A protein that wants to grip the small ubiquitin-related modifier (SUMO) of Euechinoidea faces a problem of mixed chemistry. The site pairs a strand with a helix, and oily side chains lie close to lysines and acids. Covering the oily parts sheds water favorably, but burying a charge without a partner is costly.

The target sequence: MTTEHKEVKPSNEHVQLKVTGDDGSTISFKIRRRTKLAKLMDAYREKQGLRGQLRFRYDGQPVNEDDTPESLEMEDEDQLEAYQEQTGGRG

The starting binder, a nanobody: QVQLQESGGGLVQAGGSLRLSCATSTHTFSLYSLAWFRQAPGKEREFVAVLFVDVGFTDYANSVKNRFTISRDNAKNTVYLQMNSLKPEDTAVYYCAARSESGYGALDESYYNWGQGTQVTVSS

Modelled complex:
Amino acid sequence: MTTEHKEVKPSNEHVQLKVTGDDGSTISFKIRRRTKLAKLMDAYREKQGLRGQLRFRYDGQPVNEDDTPESLEMEDEDQLEAYQEQTGGRG
Amino acid sequence: QVQLQESGGGLVQAGGSLRLSCATSTHTFSLYSLAWFRQAPGKEREFVAVLFVDVGFTDYANSVKNRFTISRDNAKNTVYLQMNSLKPEDTAVYYCAARSESGYGALDESYYNWGQGTQVTVSS
């Protein structure tokens, strides 16, 4: 019988995450595992100078404002993808 | 409401270095962002550097990139601006600023609490 081993990490431990934009650029963040990802997403928006809506995905799933690295079980060097909101949806 | 007090300004020759300090009235780890701005006579206040505390991310104005470094010392409730390779164009009053809550525009001056400023003069 094979047992899954999941490393347990303290909620206050930091994790290094990378955010890749649609232009291929990558920005690194160091965030506590219990910190809301809204803080990371807001900082990314400010760095990019974007006031438009950005959406973020992790492993193909949307990242919500109240998600944390802990709740999404993120590990060091994990990557998020940032996309601009589609602008052609209303004609 | 966080209170901020800058220190370490002064007169320095071009090419020199100076480290500014900013004492905060609260723990720096409880703040969302810590920033330095500067204002030269007759000009609008401009962004210099920002540190997003909880996400460990820093950013700089293009004019100071690779010459200035923002940092903090949580044990001392202090924010620093290390300024290297100073130029006469860096002459300004430097303001420390801090914001407690995340949200709109981390560089929007209306959301910051401000220090009183410290004069930096770079002679040619």
């Amino acid at each position: 019988m094979t047992t899954e081993h999941k490393e347990v990490k303290p909620s206050n431990e930091h994790v290094q995450l990378k955010v890749t934009g649609d232009d291929g650029s990558t920005i690194s963040f160091k965030i506590r595992r219990r910190t809301k990802l809204a803080k990371l997403m807001d900082a990314y928006r400010e760095k990019q100078g974007l006031r438009g809506q950005l959406r973020f995905r992790y492993d193909g799933q949307p990242v919500n404002e109240d998600d944390t690295p802990e709740s999404l079980e993120m590990e060091d060097e994990d990557q998020l993808e940032a996309y601009q909101e589609q602008t052609g949806g209303r004609g | 409401q966080v209170q901020l007090q800058e220190s370490g300004g002064g007169l320095v020759q071009a090419g020199g270095s100076l480290r500014l300090s900013c004492a905060t009235s609260t723990h720096t780890f409880s703040l969302y962002s810590l920033a330095w701005f500067r204002q030269a006579p007759g000009k609008e206040r401009e962004f210099v550097a920002v540190l997003f505390v909880d996400v460990g991310f820093t950013d700089y104005a293009n004019s100071v990139k690779n010459r200035f470094t923002i940092s903090r010392d949580n044990a001392k409730n202090t924010v620093y601006l290390q300024m290297n390779s100073l130029k006469p164009e860096d002459t300004a009053v430097y303001y420390c600023a801090a914001r407690s809550e995340s949200g709109y525009g981390a560089l929007d001056e209306s959301y910051y609490n401000w220090g009183q400023g410290t004069q930096v003069t770079v002679s040619s």

Numbering runs sequentially along each chain, not by an antibody scheme. On the target, I27 to R32 lie in a strand, T35 in a loop, and K39 to K47 in a helix. Replacements are always in the binder, whose binding loops are CDR1, CDR2 and CDR3. However plausible, every structure and binding effect here is computed, not measured.

## Mutant 1: F52→W

Q: Does F52→W weaken the interaction between binder and target?

A: No, the predicted interaction tightens. The starting design has no reliable pose, whereas W52 in CDR2 rests against the target's A43, E46 and K47 and hydrogen-bonds to E46. Tryptophan probably suits this helix because it combines a broad face with an NH donor that phenylalanine lacks. This becomes the running best.

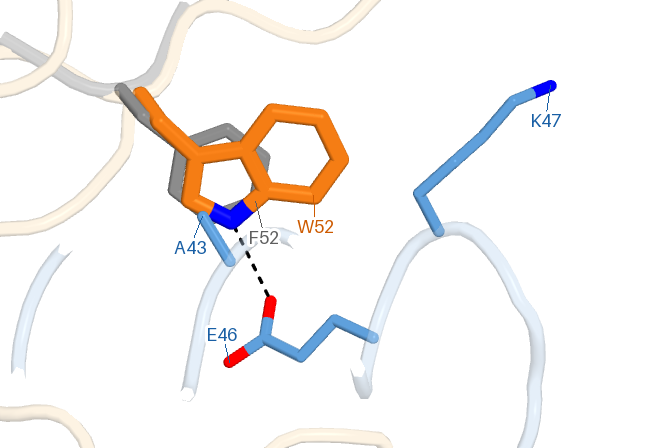
F52→W beside target A43, E46 and K47, with the old side chain gray, the new one orange and target residues blue. The close-ups each come from a single predicted structure, whose polar contacts are dashed; the text follows the consensus of the predictions, so the two can differ.

## Mutant 2: Y32→F + F57→Y

Q: Does Y32→F + F57→Y strengthen the binder's hold?

A: Yes, predicted binding is far stronger. In CDR1, Y32 touches target E46 and hydrogen-bonds to it and to the A43 backbone; F32 gives up those bonds and lies across D42, A43 and E46. In CDR2, Y57 keeps the old ring's contacts with target I27, F29 and K47. Closer packing on the helix may help, but neither replacement is isolated. Both carry forward.

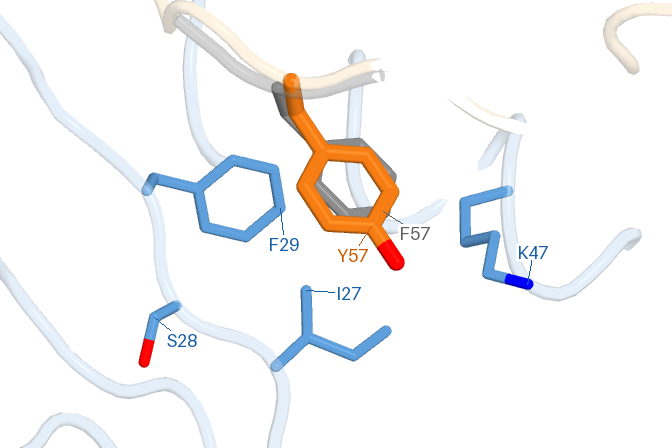
F57→Y with target I27, S28, F29 and K47.

## Mutant 3: R99→Y + G103→N

Q: Is R99→Y + G103→N affinity-enhancing, affinity-reducing or neutral?

A: Strongly affinity-reducing, by prediction. Both CDR3 residues engage target E46 in the running best, R99 by a salt bridge and G103 through its backbone. The mutant has no reliable pose. Losing the charge or glycine's flexibility could be responsible.

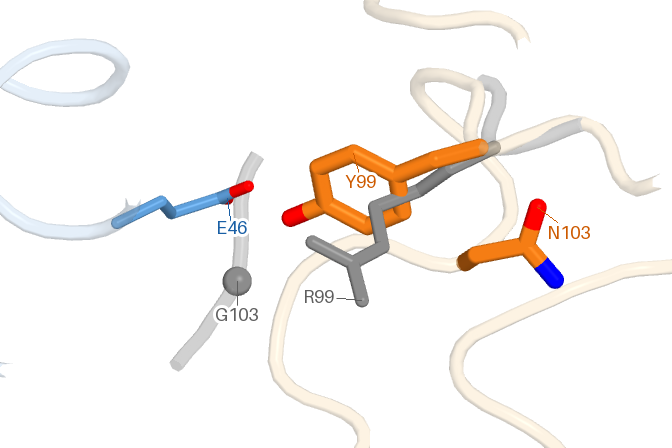
R99→Y + G103→N near target E46, laid onto the earlier pose.

## Mutant 4: D54→Q + V55→T

Q: Does D54→Q + V55→T undermine what the running best does well?

A: Yes, predicted binding drops sharply, and no dependable pose remains. In CDR2, D54 normally salt-bridges target K39, while V55 nestles against F29, I31 and L40 and pairs backbones with K30. Glutamine removes a charge and threonine brings a hydroxyl to an oily spot; either might matter.

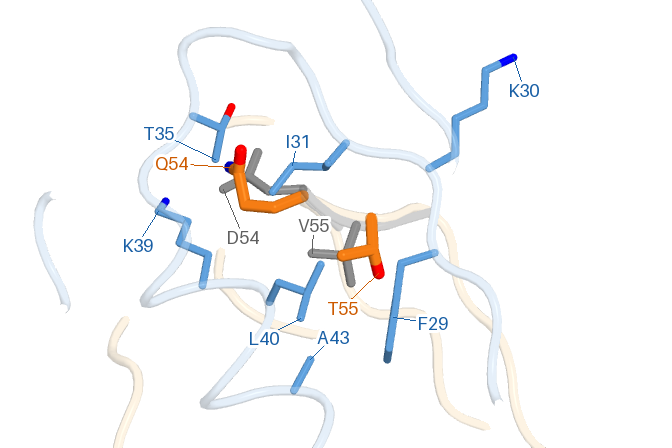
D54→Q + V55→T laid onto the earlier pose, near target F29, I31, K39 and L40.

## Mutant 5: D59→G

Q: True or false: D59→G would cost the binder some binding.

A: True, much of the predicted binding is lost. D59 in CDR2 leans on target K47 and forms a salt bridge with it. Glycine offers neither side chain nor charge, which may explain why the pose becomes uncertain.

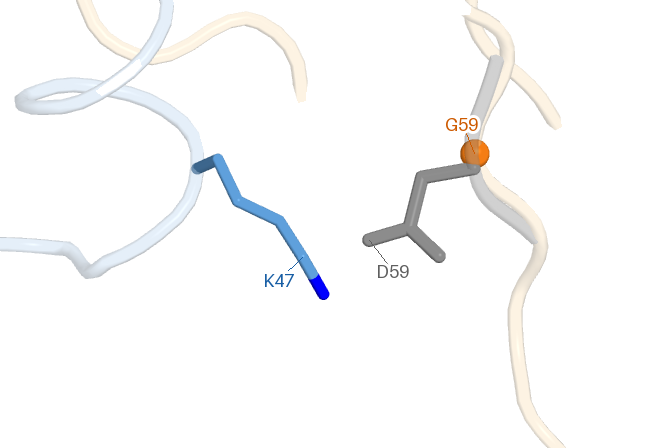
D59→G near target K47, laid onto the earlier pose.

## Mutant 6: D59→Y

Q: Is D59→Y tolerated without loss of affinity?

A: No, predicted affinity falls steeply, again without a trustworthy pose. A ring can lie along a lysine, but that apparently cannot replace the charge pairing with target K47.

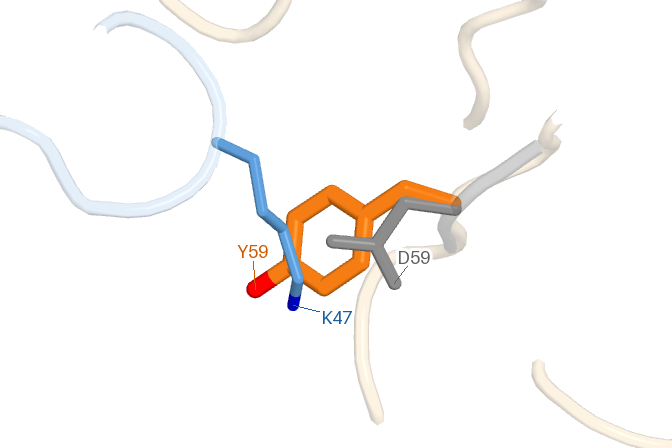
D59→Y near target K47, laid onto the earlier pose.

## Mutant 7: F32→H

Q: Does F32→H weaken the interaction?

A: Yes, the modelled interaction weakens greatly. H32 hydrogen-bonds to target E46 but loses phenylalanine's packing along the helix. The binder's W52 loses its own bond to E46, D59 stops packing against target K47, and V55 trades target L40 for A43. A polar ring here seems to unsettle the wider interface.

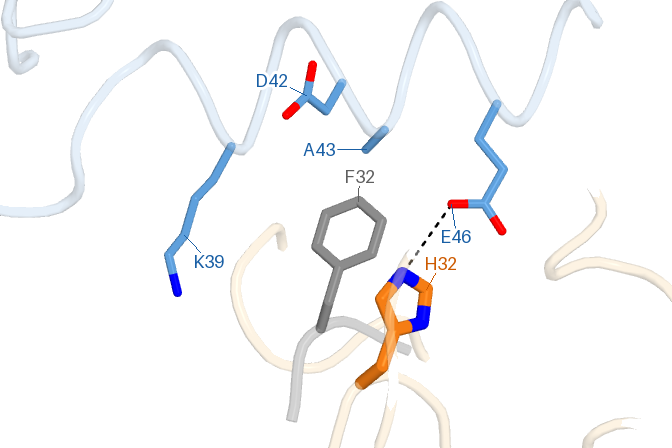
F32→H with target K39, D42, A43 and E46.

## Mutant 8: D59→W

Q: Does D59→W strengthen the binder's hold?

A: No, predicted binding gets far weaker, with no convincing pose. Glycine, tyrosine and tryptophan differ widely in size, so their shared inability to salt-bridge target K47 is the likeliest cause.

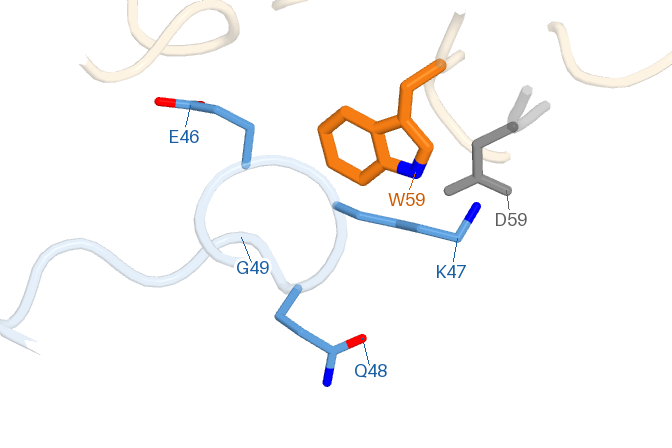
D59→W with target E46, K47, Q48 and G49.

## Mutant 9: F32→R + R99→Y

Q: Is F32→R + R99→Y affinity-enhancing, affinity-reducing or neutral?

A: Heavily affinity-reducing in the model. The pair removes both the ring lying on the target helix and R99's salt bridge to target E46. An arginine at 32 could in principle pair with the nearby acids, but no reliable pose emerges, and the blame cannot be divided.

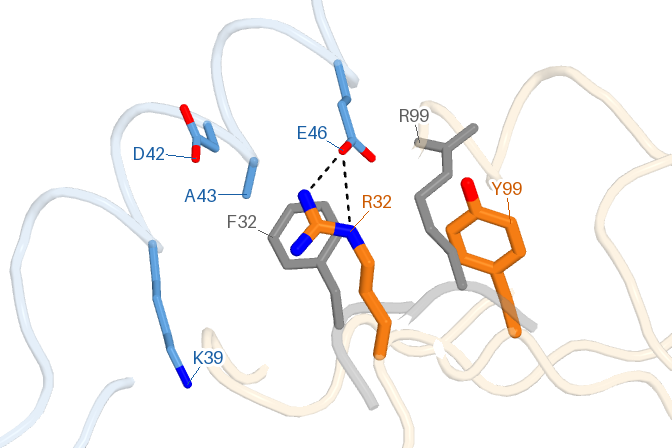
F32→R + R99→Y with target K39, D42, A43 and E46.

## Mutant 10: S102→K

Q: Does S102→K undermine what the running best does well?

A: Yes, predicted binding suffers badly. S102 in CDR3 sits against target D42 and hydrogen-bonds to it. Lysine complements that acid in charge, yet the pose becomes uncertain, perhaps because a long side chain cannot fit where serine does.

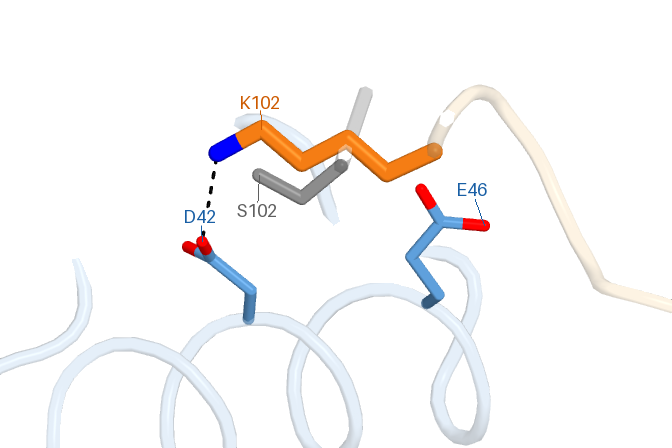
S102→K with target D42 and E46.

## Mutant 11: F32→L

Q: True or false: F32→L would cost the binder some binding.

A: True, the predicted loss is large, and the pose is no longer dependable. Leucine is still oily, which suggests that covering target D42, A43 and E46 also takes phenylalanine's flat shape.

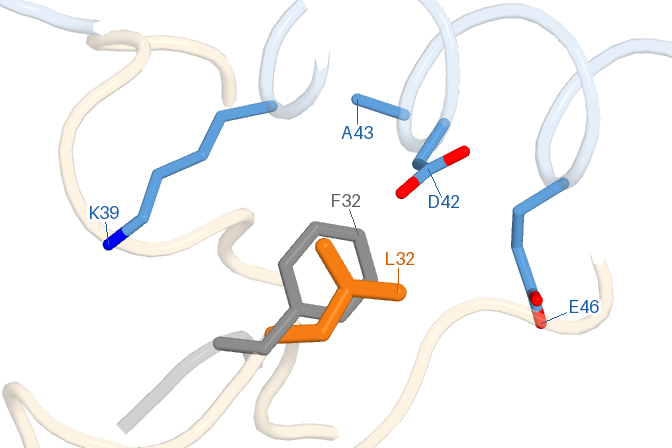
F32→L with target K39, D42, A43 and E46.

## Mutant 12: V55→I

Q: Is V55→I tolerated without loss of affinity?

A: No, computed affinity drops a long way. I55 still touches target F29, I31 and L40 and adds A43, but the backbone hydrogen bond with K30 disappears. The binder's F32 and D59 also stop packing against target E46 and K47, respectively. The extra carbon may prop the loop away from the strand.

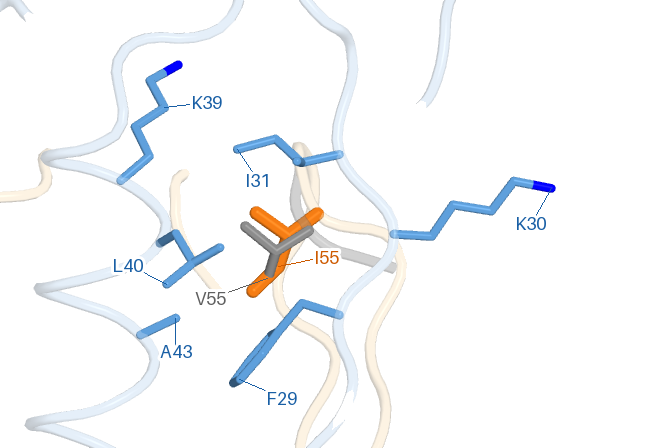
V55→I with target F29, K30, I31, L40 and A43.

## Mutant 13: W52→F + Y57→M

Q: Does W52→F + Y57→M weaken the interaction?

A: Yes, the predicted interaction is much weaker. F52 still touches target A43 and E46 but loses K47 and the hydrogen bond to E46. M57 keeps target F29 and K47 while trading I27 for A43. The first loss fits the earlier gain from tryptophan, though both replacements may contribute.

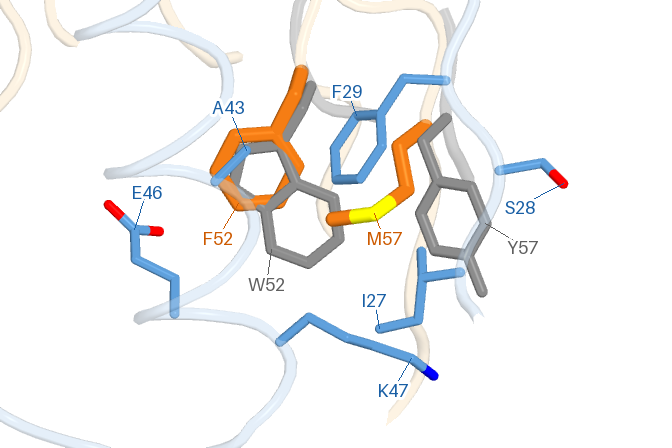
W52→F + Y57→M with target I27, F29, A43, E46 and K47.

## Mutant 14: Y57→I + R99→N

Q: Does Y57→I + R99→N strengthen the binder's hold?

A: No, modelled binding gets far weaker, leaving no credible pose. Isoleucine lacks the ring that spans target I27, F29 and K47, and asparagine cannot salt-bridge E46. Either could explain the result.

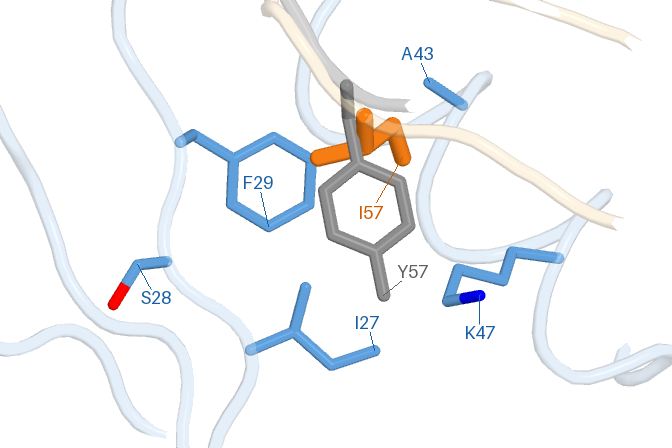
Y57→I with target I27, F29, A43 and K47.

## Mutant 15: F32→N + G105→K

Q: Is F32→N + G105→K affinity-enhancing, affinity-reducing or neutral?

A: Severely affinity-reducing, by prediction. F32 lies on the target helix and G105 in CDR3 only grazes E46; neither successor makes lasting contact. The binder's S102 leaves target D42 and W52 leaves K47, although G56 gains a backbone bond with target K30. Losing the ring is a likely cause, but is not isolated here.

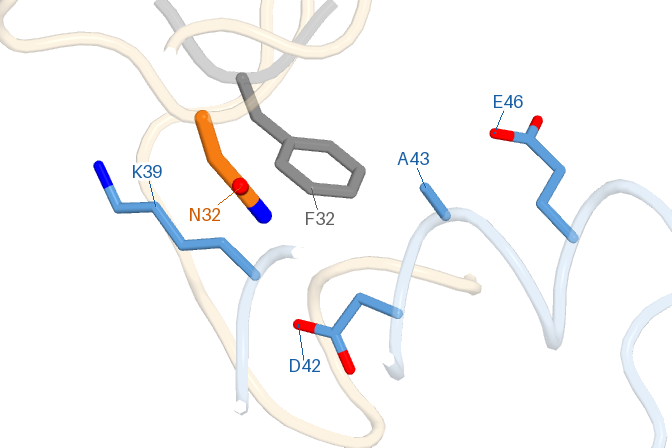
F32→N with target K39, D42, A43 and E46.

## Mutant 16: G56→N

Q: Does G56→N undermine what the running best does well?

A: No, it builds on it, and predicted binding improves. G56 in CDR2 only brushes target K30, whereas N56 hydrogen-bonds to its backbone. An exposed strand edge offers unpaired backbone groups, plausibly a good match for a short amide. This becomes the running best.

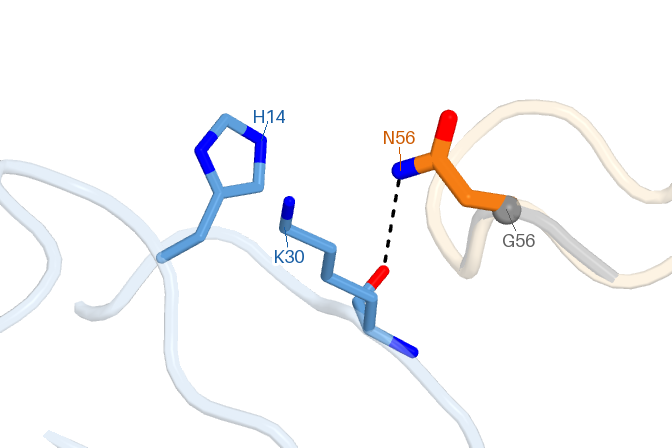
G56→N with target H14 and K30.

## Mutant 17: G105→S + L107→R

Q: True or false: G105→S + L107→R would cost the binder some binding.

A: False; predicted binding stays about level. In CDR3, position 105 goes from skimming target E46 to skimming L50, and 107 makes no lasting contact as either residue. R99's salt bridge with target E46 disappears without evident cost, so it may be dispensable. Neither replacement is kept.

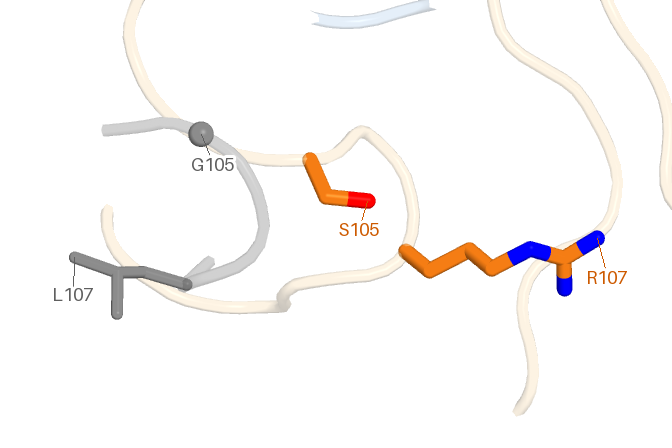
G105→S + L107→R, with the old binder laid onto the new pose and no target residue close enough to draw.

## Mutant 18: Y57→T

Q: Is Y57→T tolerated without loss of affinity?

A: No, predicted affinity collapses and the pose becomes unreliable. Threonine keeps a hydroxyl but is probably too short to span target I27, F29 and K47. Made alone, this replacement points to the ring's importance.

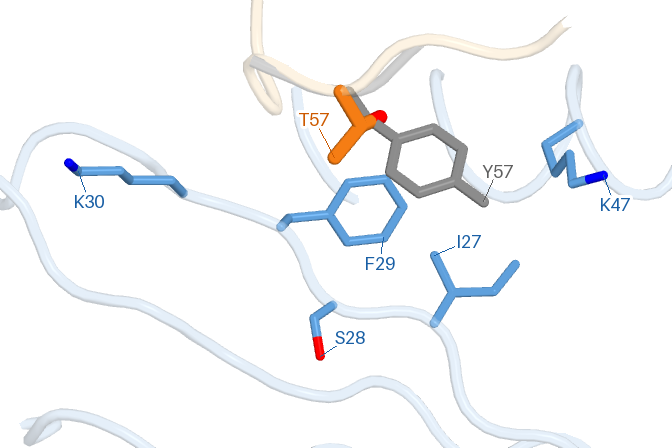
Y57→T laid onto the earlier pose, near target I27, F29 and K47.

## Mutant 19: D54→V

Q: Does D54→V weaken the interaction?

A: No, the predicted interaction is essentially unaffected. V54 still touches target K39 but loses the salt bridge and the contact with T35, and N56 loses its bond to target K30. New packing, of the binder's V55 on target A43 and its A106 on target E46, may compensate. This hints that V55→T did the harm in mutant 4, though glutamine at 54 is never tried alone. D54 stays.

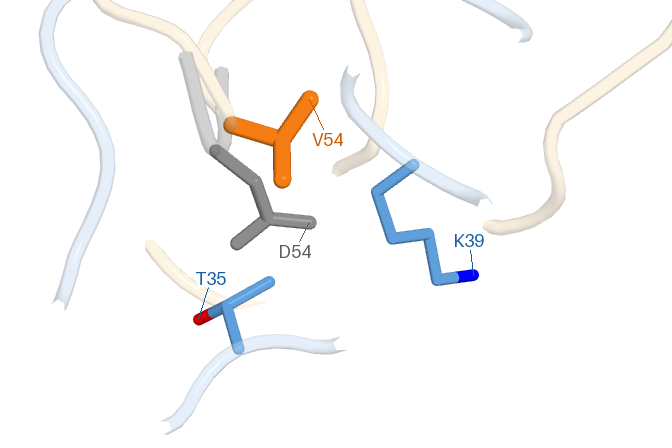
D54→V with target T35 and K39.

## What this target wants

The overall best is mutant 16, carrying Y32→F + F52→W + G56→N + F57→Y. It has a confidently modelled interface and far better predicted binding than the start.

Its sequence: QVQLQESGGGLVQAGGSLRLSCATSTHTFSLFSLAWFRQAPGKEREFVAVLWVDVNYTDYANSVKNRFTISRDNAKNTVYLQMNSLKPEDTAVYYCAARSESGYGALDESYYNWGQGTQVTVSS

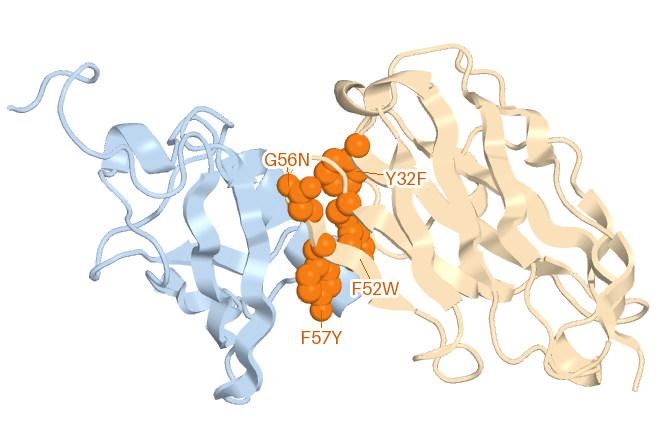
The final complex, with the target pale blue, the binder pale orange and side chains that differ from the start as orange spheres.

The predictions favor aromatic cover for the target helix: a plain phenyl ring at binder position 32, over K39, D42, A43 and E46, and tryptophan at 52, which also donates a hydrogen bond to E46. Toward the target strand, they favor valine at 55 against F29, I31 and L40, with its backbone paired to K30, asparagine at 56 for that same backbone, and an aromatic ring at 57 across I27, F29 and K47.

Among the binder's polar residues, the predictions most clearly favor aspartate at 59, opposite target K47, and serine over lysine at 102, beside target D42. The salt bridges from the binder's D54 and R99 look more negotiable, although R99 is never replaced alone and every pair that replaces it fares badly. Positions 105 and 107 appear peripheral.

The changes to avoid, by these predictions, are polar or non-aromatic residues at 32, extra bulk at 55 or 102, loss of the ring at 57, and loss of the acid at 59.